Mutating a nanobody against the UPF0235 protein COU98_01365

A phenylalanine in a loop near the target's C terminus was the most distinctive residue of this site, its ring touched by both the framework and the CDRs of the starting nanobody. The target was the UPF0235 protein COU98_01365, from the bacterial candidate phyla, and the binder was a 117-residue VHH. Every structure and binding outcome described here was computed, not measured.

Target sequence: MRIFVTAKPDAKQEKIERIDENHFIVWVKEPPIKGKANQAIIKALADFFNLPKSAIQIISGFTSKQKTVEIKCFKMENK

Starting nanobody: QVQLVESGGGLVQAGDSLRLSCAASGRYSSVAAMGWFRQAPGKERERVASILLHEGPADYADSVKGRFTISRDNAKRTLYLQMNTLKPEDTAVYYCAALTYGNAIYWGQGTQVTVSS

Modelled complex:
């Protein structure tokens, strides 16, 4: 399952806002340096969806504000 | 463990709509995601739609996008599949599935959907 994330690093507060069916804006306090913002985004999404961090993976846009994130569910059914 | 019971299947005409329901019981709090799968005769079971139970992004097979809608009612522990603009190719046994945080998958017994031209 894939969602689109617009990242807002260096924010005053951590926040998640759903802007359409599969598109989320994610504010994190961490800077966009050495993966700190990306790790914070993964944690924020995991908490928001009530999933372990291991279920959340950034699959594209690692250095971009526009990211594609994979949420791992029902993966065994595709085999 | 989680028990799933599907209902709402039947025989309909091409172009009709049908709504499937899946009642969940047991350890519902252990369920992270639910989905609808289908199996036509002589074909492998395929994913139709899935949803995360908490804050619920949904995902659809390409063959059903724009026609089918997955939804849920957590208070009733019920998953739905609204199937619009049904085609003969949608004829299958439809299964409800639940994925737990421990990666166990539970299945219902299935409900038949038959779409005649």
């Amino acid at each position: 399952m894939r969602i689109f994330v617009t990242a807002k690093p260096d924010a005053k507060q951590e926040k998640i806002e759903r802007i359409d069916e599969n598109h989320f804006i994610v504010w994190v306090k961490e800077p966009p340096i050495k993966g700190k913002a990306n790790q914070a985004i993964i944690k924020a999404l995991a908490d928001f969806f009530n999933l372990p961090k291991s279920a959340i993976q950034i699959i594209s846009g690692f250095t971009s504000k526009q990211k594609t994130v994979e949420i791992k569910c029902f993966k065994m059914e595709n085999k | 463990q989680v028990q799933l019971v599907e209902s709402g299947g039947g025989l309909v005409q091409a172009g009709d709509s049908l709504r499937l329901s899946c009642a969940a019981s047991g350890r519902y709090s252990s369920v992270a995601a639910m989905g609808w799968f289908r199996q036509a005769p002589g074909k492998e079971r395929e994913r139709v739609a899935s949803i995360l139970l908490h804050e619920g992004p949904a995902d659809y097979a390409d063959s059903v996008k724009g026609r089918f809608t997955i939804s849920r009612d957590n208070a009733k522990r019920t998953l739905y599949l609204q199937m619009n603009t049904l085609k003969p190719e949608d004829t299958a046994v439809y299964y409800c599935a639940a994925l737990t945080y421990g990666n166990a998958i539970y299945w219902g017994q299935g409900t038949q959907v038959t779409v005649s031209s």

Numbering runs sequentially along each chain, not by an antibody scheme. That phenylalanine, target F74, initially lay against binder A33, F37, S50, A97 and L99. Nearby, CDR2 covered a hydrophobic patch formed by the target's strand residues M1, I3 and I71 and helical residues F48 and F49. Each round mutated the best design so far, called the reference.

Round 1. Following H54A + A97F, predicted affinity fell far below that of the starting design. In CDR2, H54 had hydrogen-bonded to the backbone of target F48 and rested on F49 and N50, while CDR3's A97 had touched target F74. The variant could not be placed reliably. Lost histidine contacts or crowding of F74 could each have been responsible.

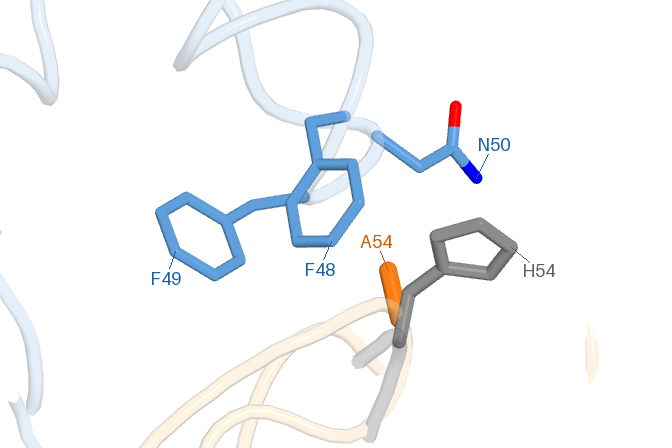
H54A laid onto the earlier design's pose, with the old side chain in gray, the new one in orange and target F48, F49 and N50 in blue. Here and below, any dashes link polar atoms that lie close in one sampled model; only those that persist from model to model count as bonds in the text.

Round 2. As a result of H54V, computed affinity decreased. Again no dependable binding geometry emerged. Valine is shorter than histidine and has no side-chain donor for the backbone of target F48, so hydrophobicity alone was probably a poor substitute.

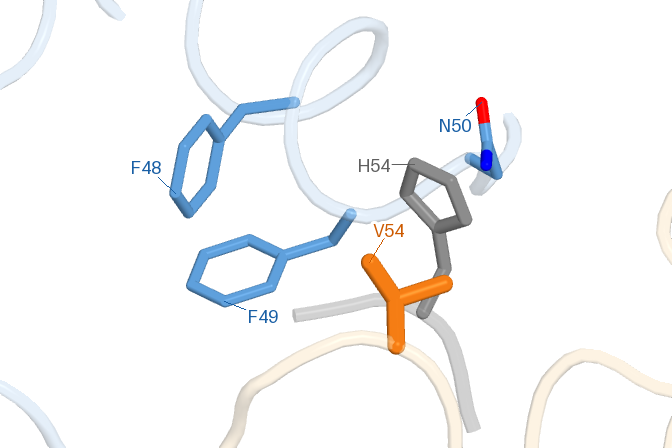
H54V beside target F48, F49 and N50.

Round 3. P57A made predicted binding much weaker. This CDR2 proline had sat against target M1, I3 and F49, and the alanine variant's placement was uncertain. Alanine presumably filled less of that hydrophobic patch and may also have loosened the loop.

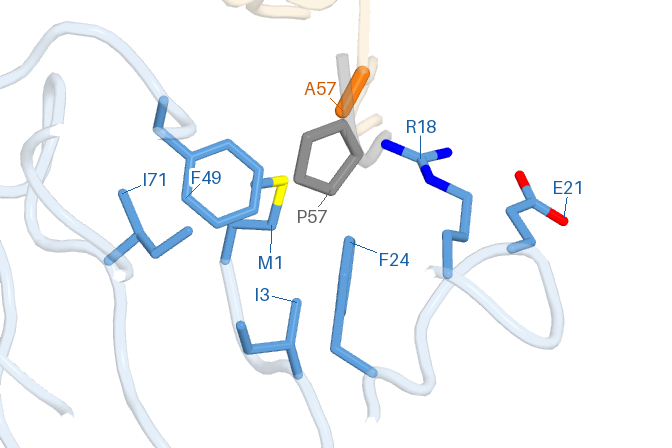
P57A with target residues including M1, I3 and F49.

Round 4. The H54T + P57E variant came next, and its modelled binding was far weaker than the reference's. There was no trustworthy complex to inspect. Threonine may have fallen short of the histidine's contacts with target F48, F49 and N50, while glutamate would have brought charge to the nonpolar surface under the proline. Their effects could not be separated.

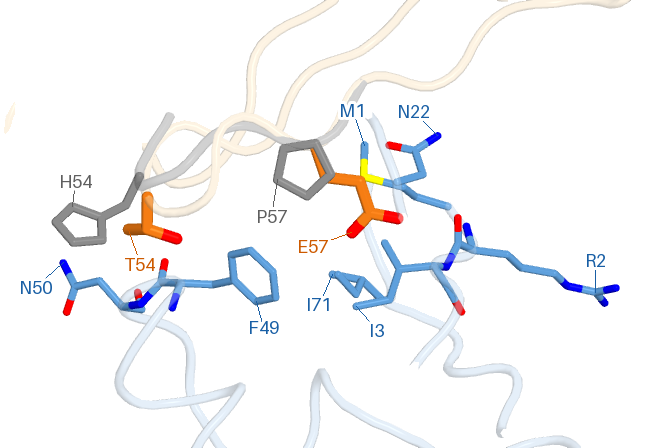
H54T + P57E laid onto the earlier design's pose, near target M1, I3, F49 and N50.

Round 5. With A33D, the target was predicted to be held much more weakly. A33 in CDR1 had lain against target F74, and the variant found no convincing orientation. A likely cause was the cost of stripping water from a carboxylate beside an aromatic ring. The starting design remained the reference.

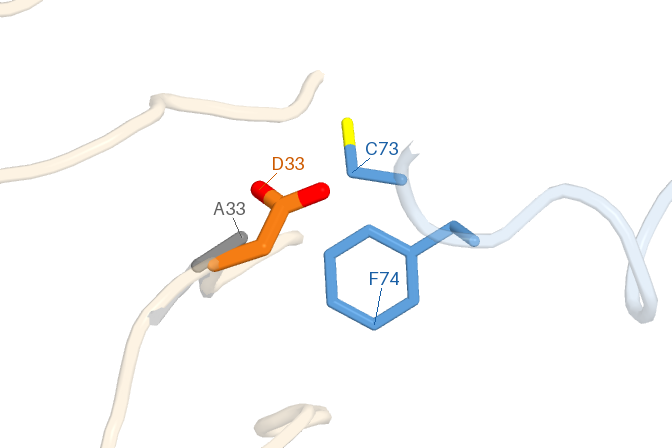
A33D laid onto the earlier design's pose, beside target C73 and F74.

Round 6. Following E55R + A58T in CDR2, predicted affinity increased, and both mutations were carried forward. R55 kept the backbone hydrogen bond to target R18 and the contact with F48, though not with F49. T58 kept its backbone bond to target N22 and added packing and a hydrogen bond with E21. That new polar contact may have helped, but so may the charge reversal at binder position 55.

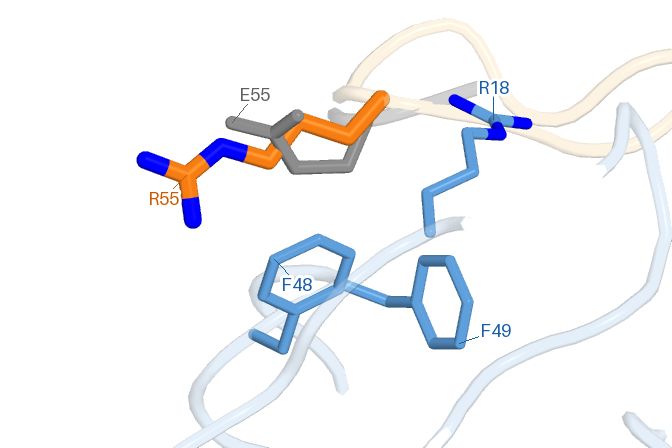
E55R beside target R18, F48 and F49.

Round 7. As a result of L99E in CDR3, computed affinity rose, giving a new reference. Glutamate retained leucine's contacts with target C73 and F74 and added a hydrogen bond to the F74 backbone. Elsewhere, binder F37 picked up target E77, and binder L52 lost target C73. The glutamate's methylenes apparently preserved the packing while its carboxylate found a polar partner.

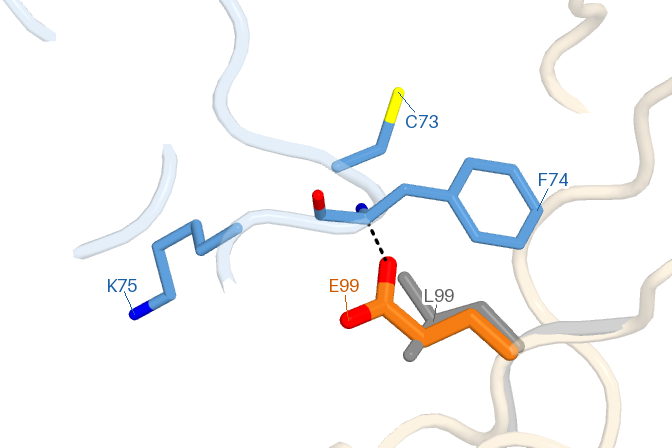
L99E beside target C73, F74 and K75.

Round 8. P57L made predicted binding stronger and was kept. Leucine covered target M1, I3 and F49 as proline had, but no longer touched N22. Binder G56 lost its backbone hydrogen bond to target R18, and binder T58 its bonds to target E21 and N22. Together with the alanine result, this suggested that hydrophobic bulk mattered more than proline's rigidity or those neighboring bonds.

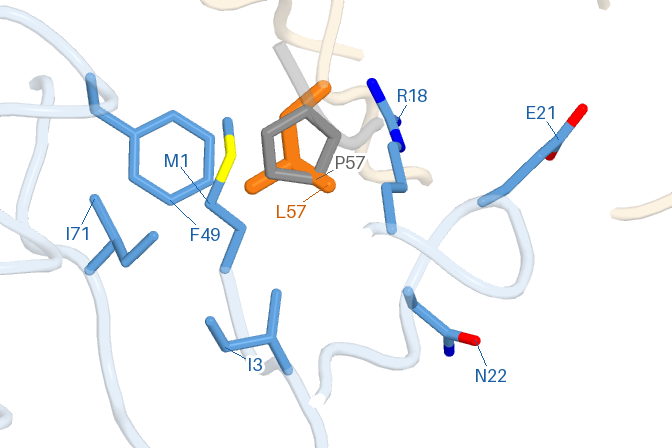
P57L with target residues including M1, I3, N22 and F49.

Round 9. The T58A reversion was assessed, and its modelled binding was about on par with the reference's. Neither residue contacted the target consistently, which probably explained the indifference: threonine had already lost its hydrogen bonds. Binder A33 also lost contact with target F74, at no evident cost. The reference kept T58.

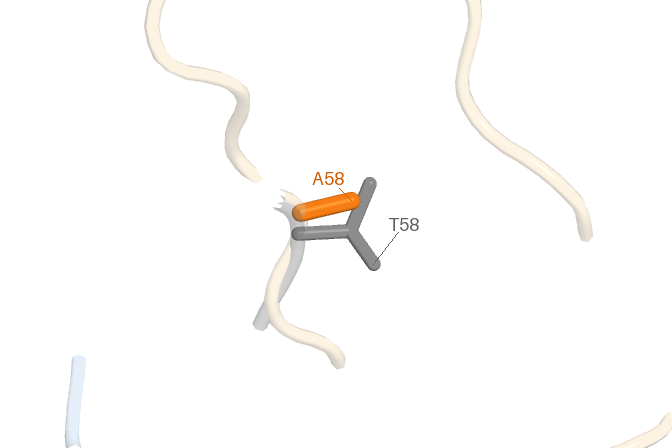
T58A, with no target residue close enough to be drawn.

Round 10. With M34I in CDR1, the target was expected to be held far more weakly. Both side chains only grazed target F74, so the contacts did not explain the drop. This position usually points into the nanobody's core, where a beta-branched residue might have disturbed the support for CDR1.

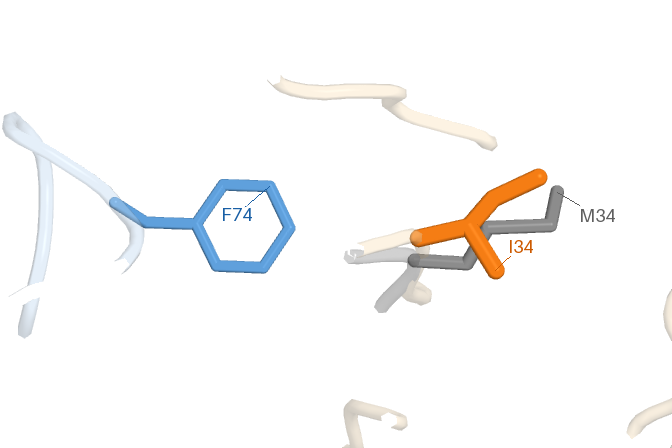
M34I near target F74.

Round 11. Following A32V + A33I in CDR1, predicted affinity increased, and the pair entered the reference. V32 settled against target L51, which alanine had merely brushed, and I33 reached target L51 and C73 as well as F74. Binder Y101 gained target P52. In exchange, binder S50 and L57 lost their packing against target F74 and I3 respectively, and binder R55 lost its backbone bond to target R18. Fuller nonpolar packing between target L51 and F74 plausibly outweighed those losses, although neither mutation was tested alone.

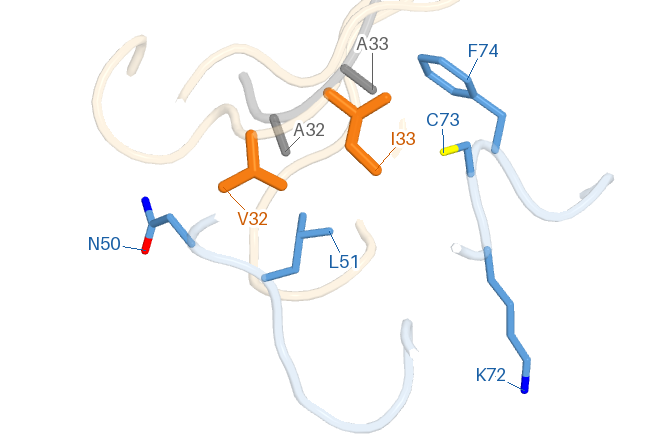
A32V + A33I with target residues including L51, C73 and F74.

Round 12. As a result of V31I + I33A, computed affinity decreased. Neither residue at CDR1 position 31 had a lasting target contact. A33 still touched target C73 and F74 but missed L51, and the return of the contacts that binder S50, R55 and L57 had just lost did not compensate. This fitted a role for isoleucine's reach, though an indirect cost of V31I remained possible.

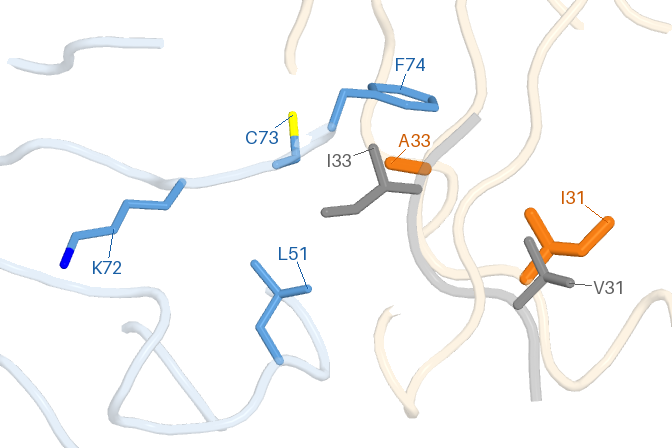
V31I + I33A with target L51, K72, C73 and F74.

Round 13. L57F + I105P made predicted binding much weaker. F57 kept target M1 and F49 and added I3, R18, N22 and F24, while P105 in CDR3 touched target F74 as isoleucine had. Binder Y101 traded target N50 for target A55 and a hydrogen bond to the K72 backbone. The broader contacts did not account for the decline; proline may have distorted CDR3, or phenylalanine may have been too bulky.

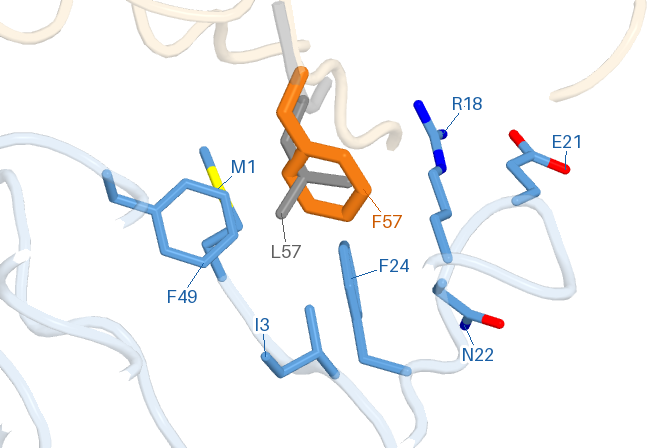
L57F with target residues including M1, I3, F24 and F49.

Round 14. For the R55W variant, modelled binding was far weaker than the reference's. By now R55 hydrogen-bonded to the backbone of target F48 and lay along F48 and F49. Tryptophan kept the packing but exchanged that bond for one from its own backbone to target R18. Binder H54 lost target F49 and N50, although binder L57 gained target I3, N22 and F24. The rigid indole seemed to shift CDR2 away from the end of the helix.

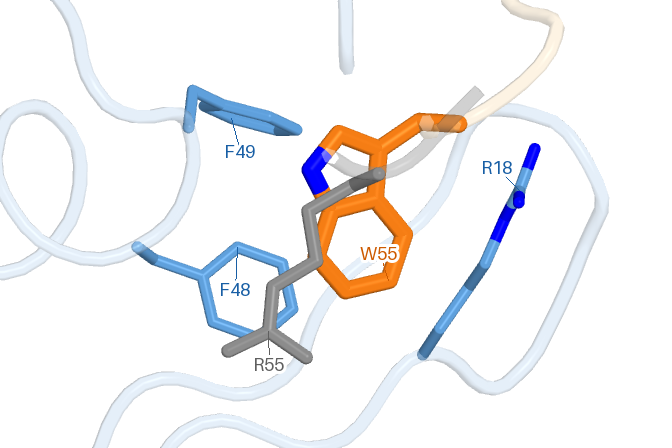
R55W beside target R18, F48 and F49.

Round 15. With Y101T in CDR3, the target was predicted to be held much more loosely. Tyrosine had spread across the target loop at N50, L51 and P52, whereas threonine made no persistent contact. It was most likely too short to replace the ring.

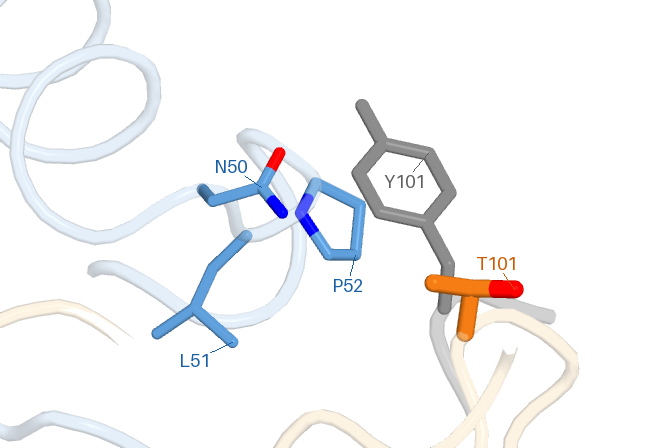
Y101T beside target N50, L51 and P52.

Round 16. Following A98V in CDR3, predicted affinity decreased. Both residues made only glancing contact with target F74, and binder R55 regained its backbone bond to target R18. Nothing in those contacts explained the loss, though valine may have crowded the base of CDR3.

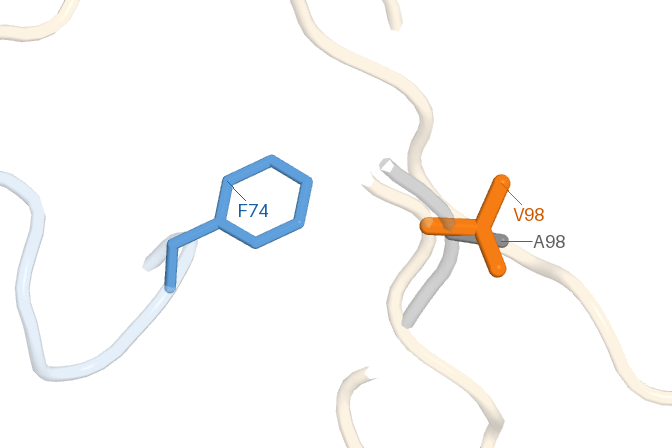
A98V near target F74.

Round 17. As a result of S50R + R55Q in CDR2, computed affinity fell sharply. Serine had scarcely reached target M1 and F74, whereas R50 pressed against both, touched C73 and formed a salt bridge with E77. Q55 kept target F49 and made a backbone bond to R18, but lost arginine's packing and hydrogen bond with F48. Binder L52 also lost target I71, and binder H54 lost target F49 and N50. Either mutation could have unseated the loop, and the reference stood.

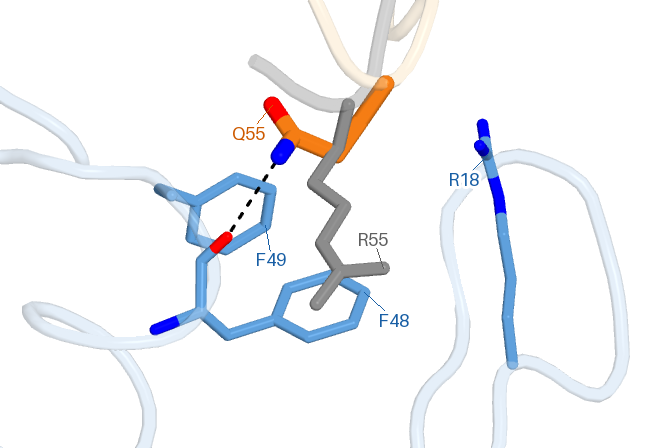
R55Q beside target R18, F48 and F49.

The best design overall came from round 11. It carried A32V + A33I + E55R + P57L + A58T + L99E, had a confidently modelled interface and was predicted to bind far more strongly than the starting nanobody.

Final nanobody: QVQLVESGGGLVQAGDSLRLSCAASGRYSSVVIMGWFRQAPGKERERVASILLHRGLTDYADSVKGRFTISRDNAKRTLYLQMNTLKPEDTAVYYCAAETYGNAIYWGQGTQVTVSS

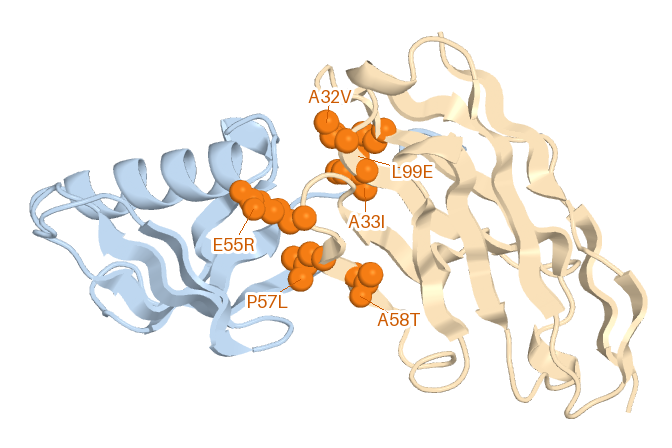
The whole final complex, with the target in pale blue, the binder in pale orange and the side chains that differ from the start as orange spheres.

The predictions favored a close, largely nonpolar enclosure for target F74, supplied by binder I33, F37, A97 and I105, with binder E99 and R47 hydrogen-bonding to the target backbone at F74 and C73. On the target's N50 to P52 loop they favored the broad ring of binder Y101, with branched aliphatic residues at binder positions 32 and 33 meeting target L51. Over the patch around target M1 and F49, the preferred design placed leucines at binder positions 52 and 57. Beside them, binder H54 rested on target F49 and N50, and the long, flexible donor R55 reached the backbone of target F48. Binder position 58 ultimately tolerated threonine or alanine.

On the binder, the predictions disfavored aspartate at 33, small replacements at 54, 57 or 101, tryptophan at 55, and beta-branching at 34 or 98. The pairs L57F + I105P and S50R + R55Q also fared poorly despite their new contacts. Added bulk was favored where it was modest and aliphatic, met the target's hydrophobic surface, and left binder H54 and Y101 in place.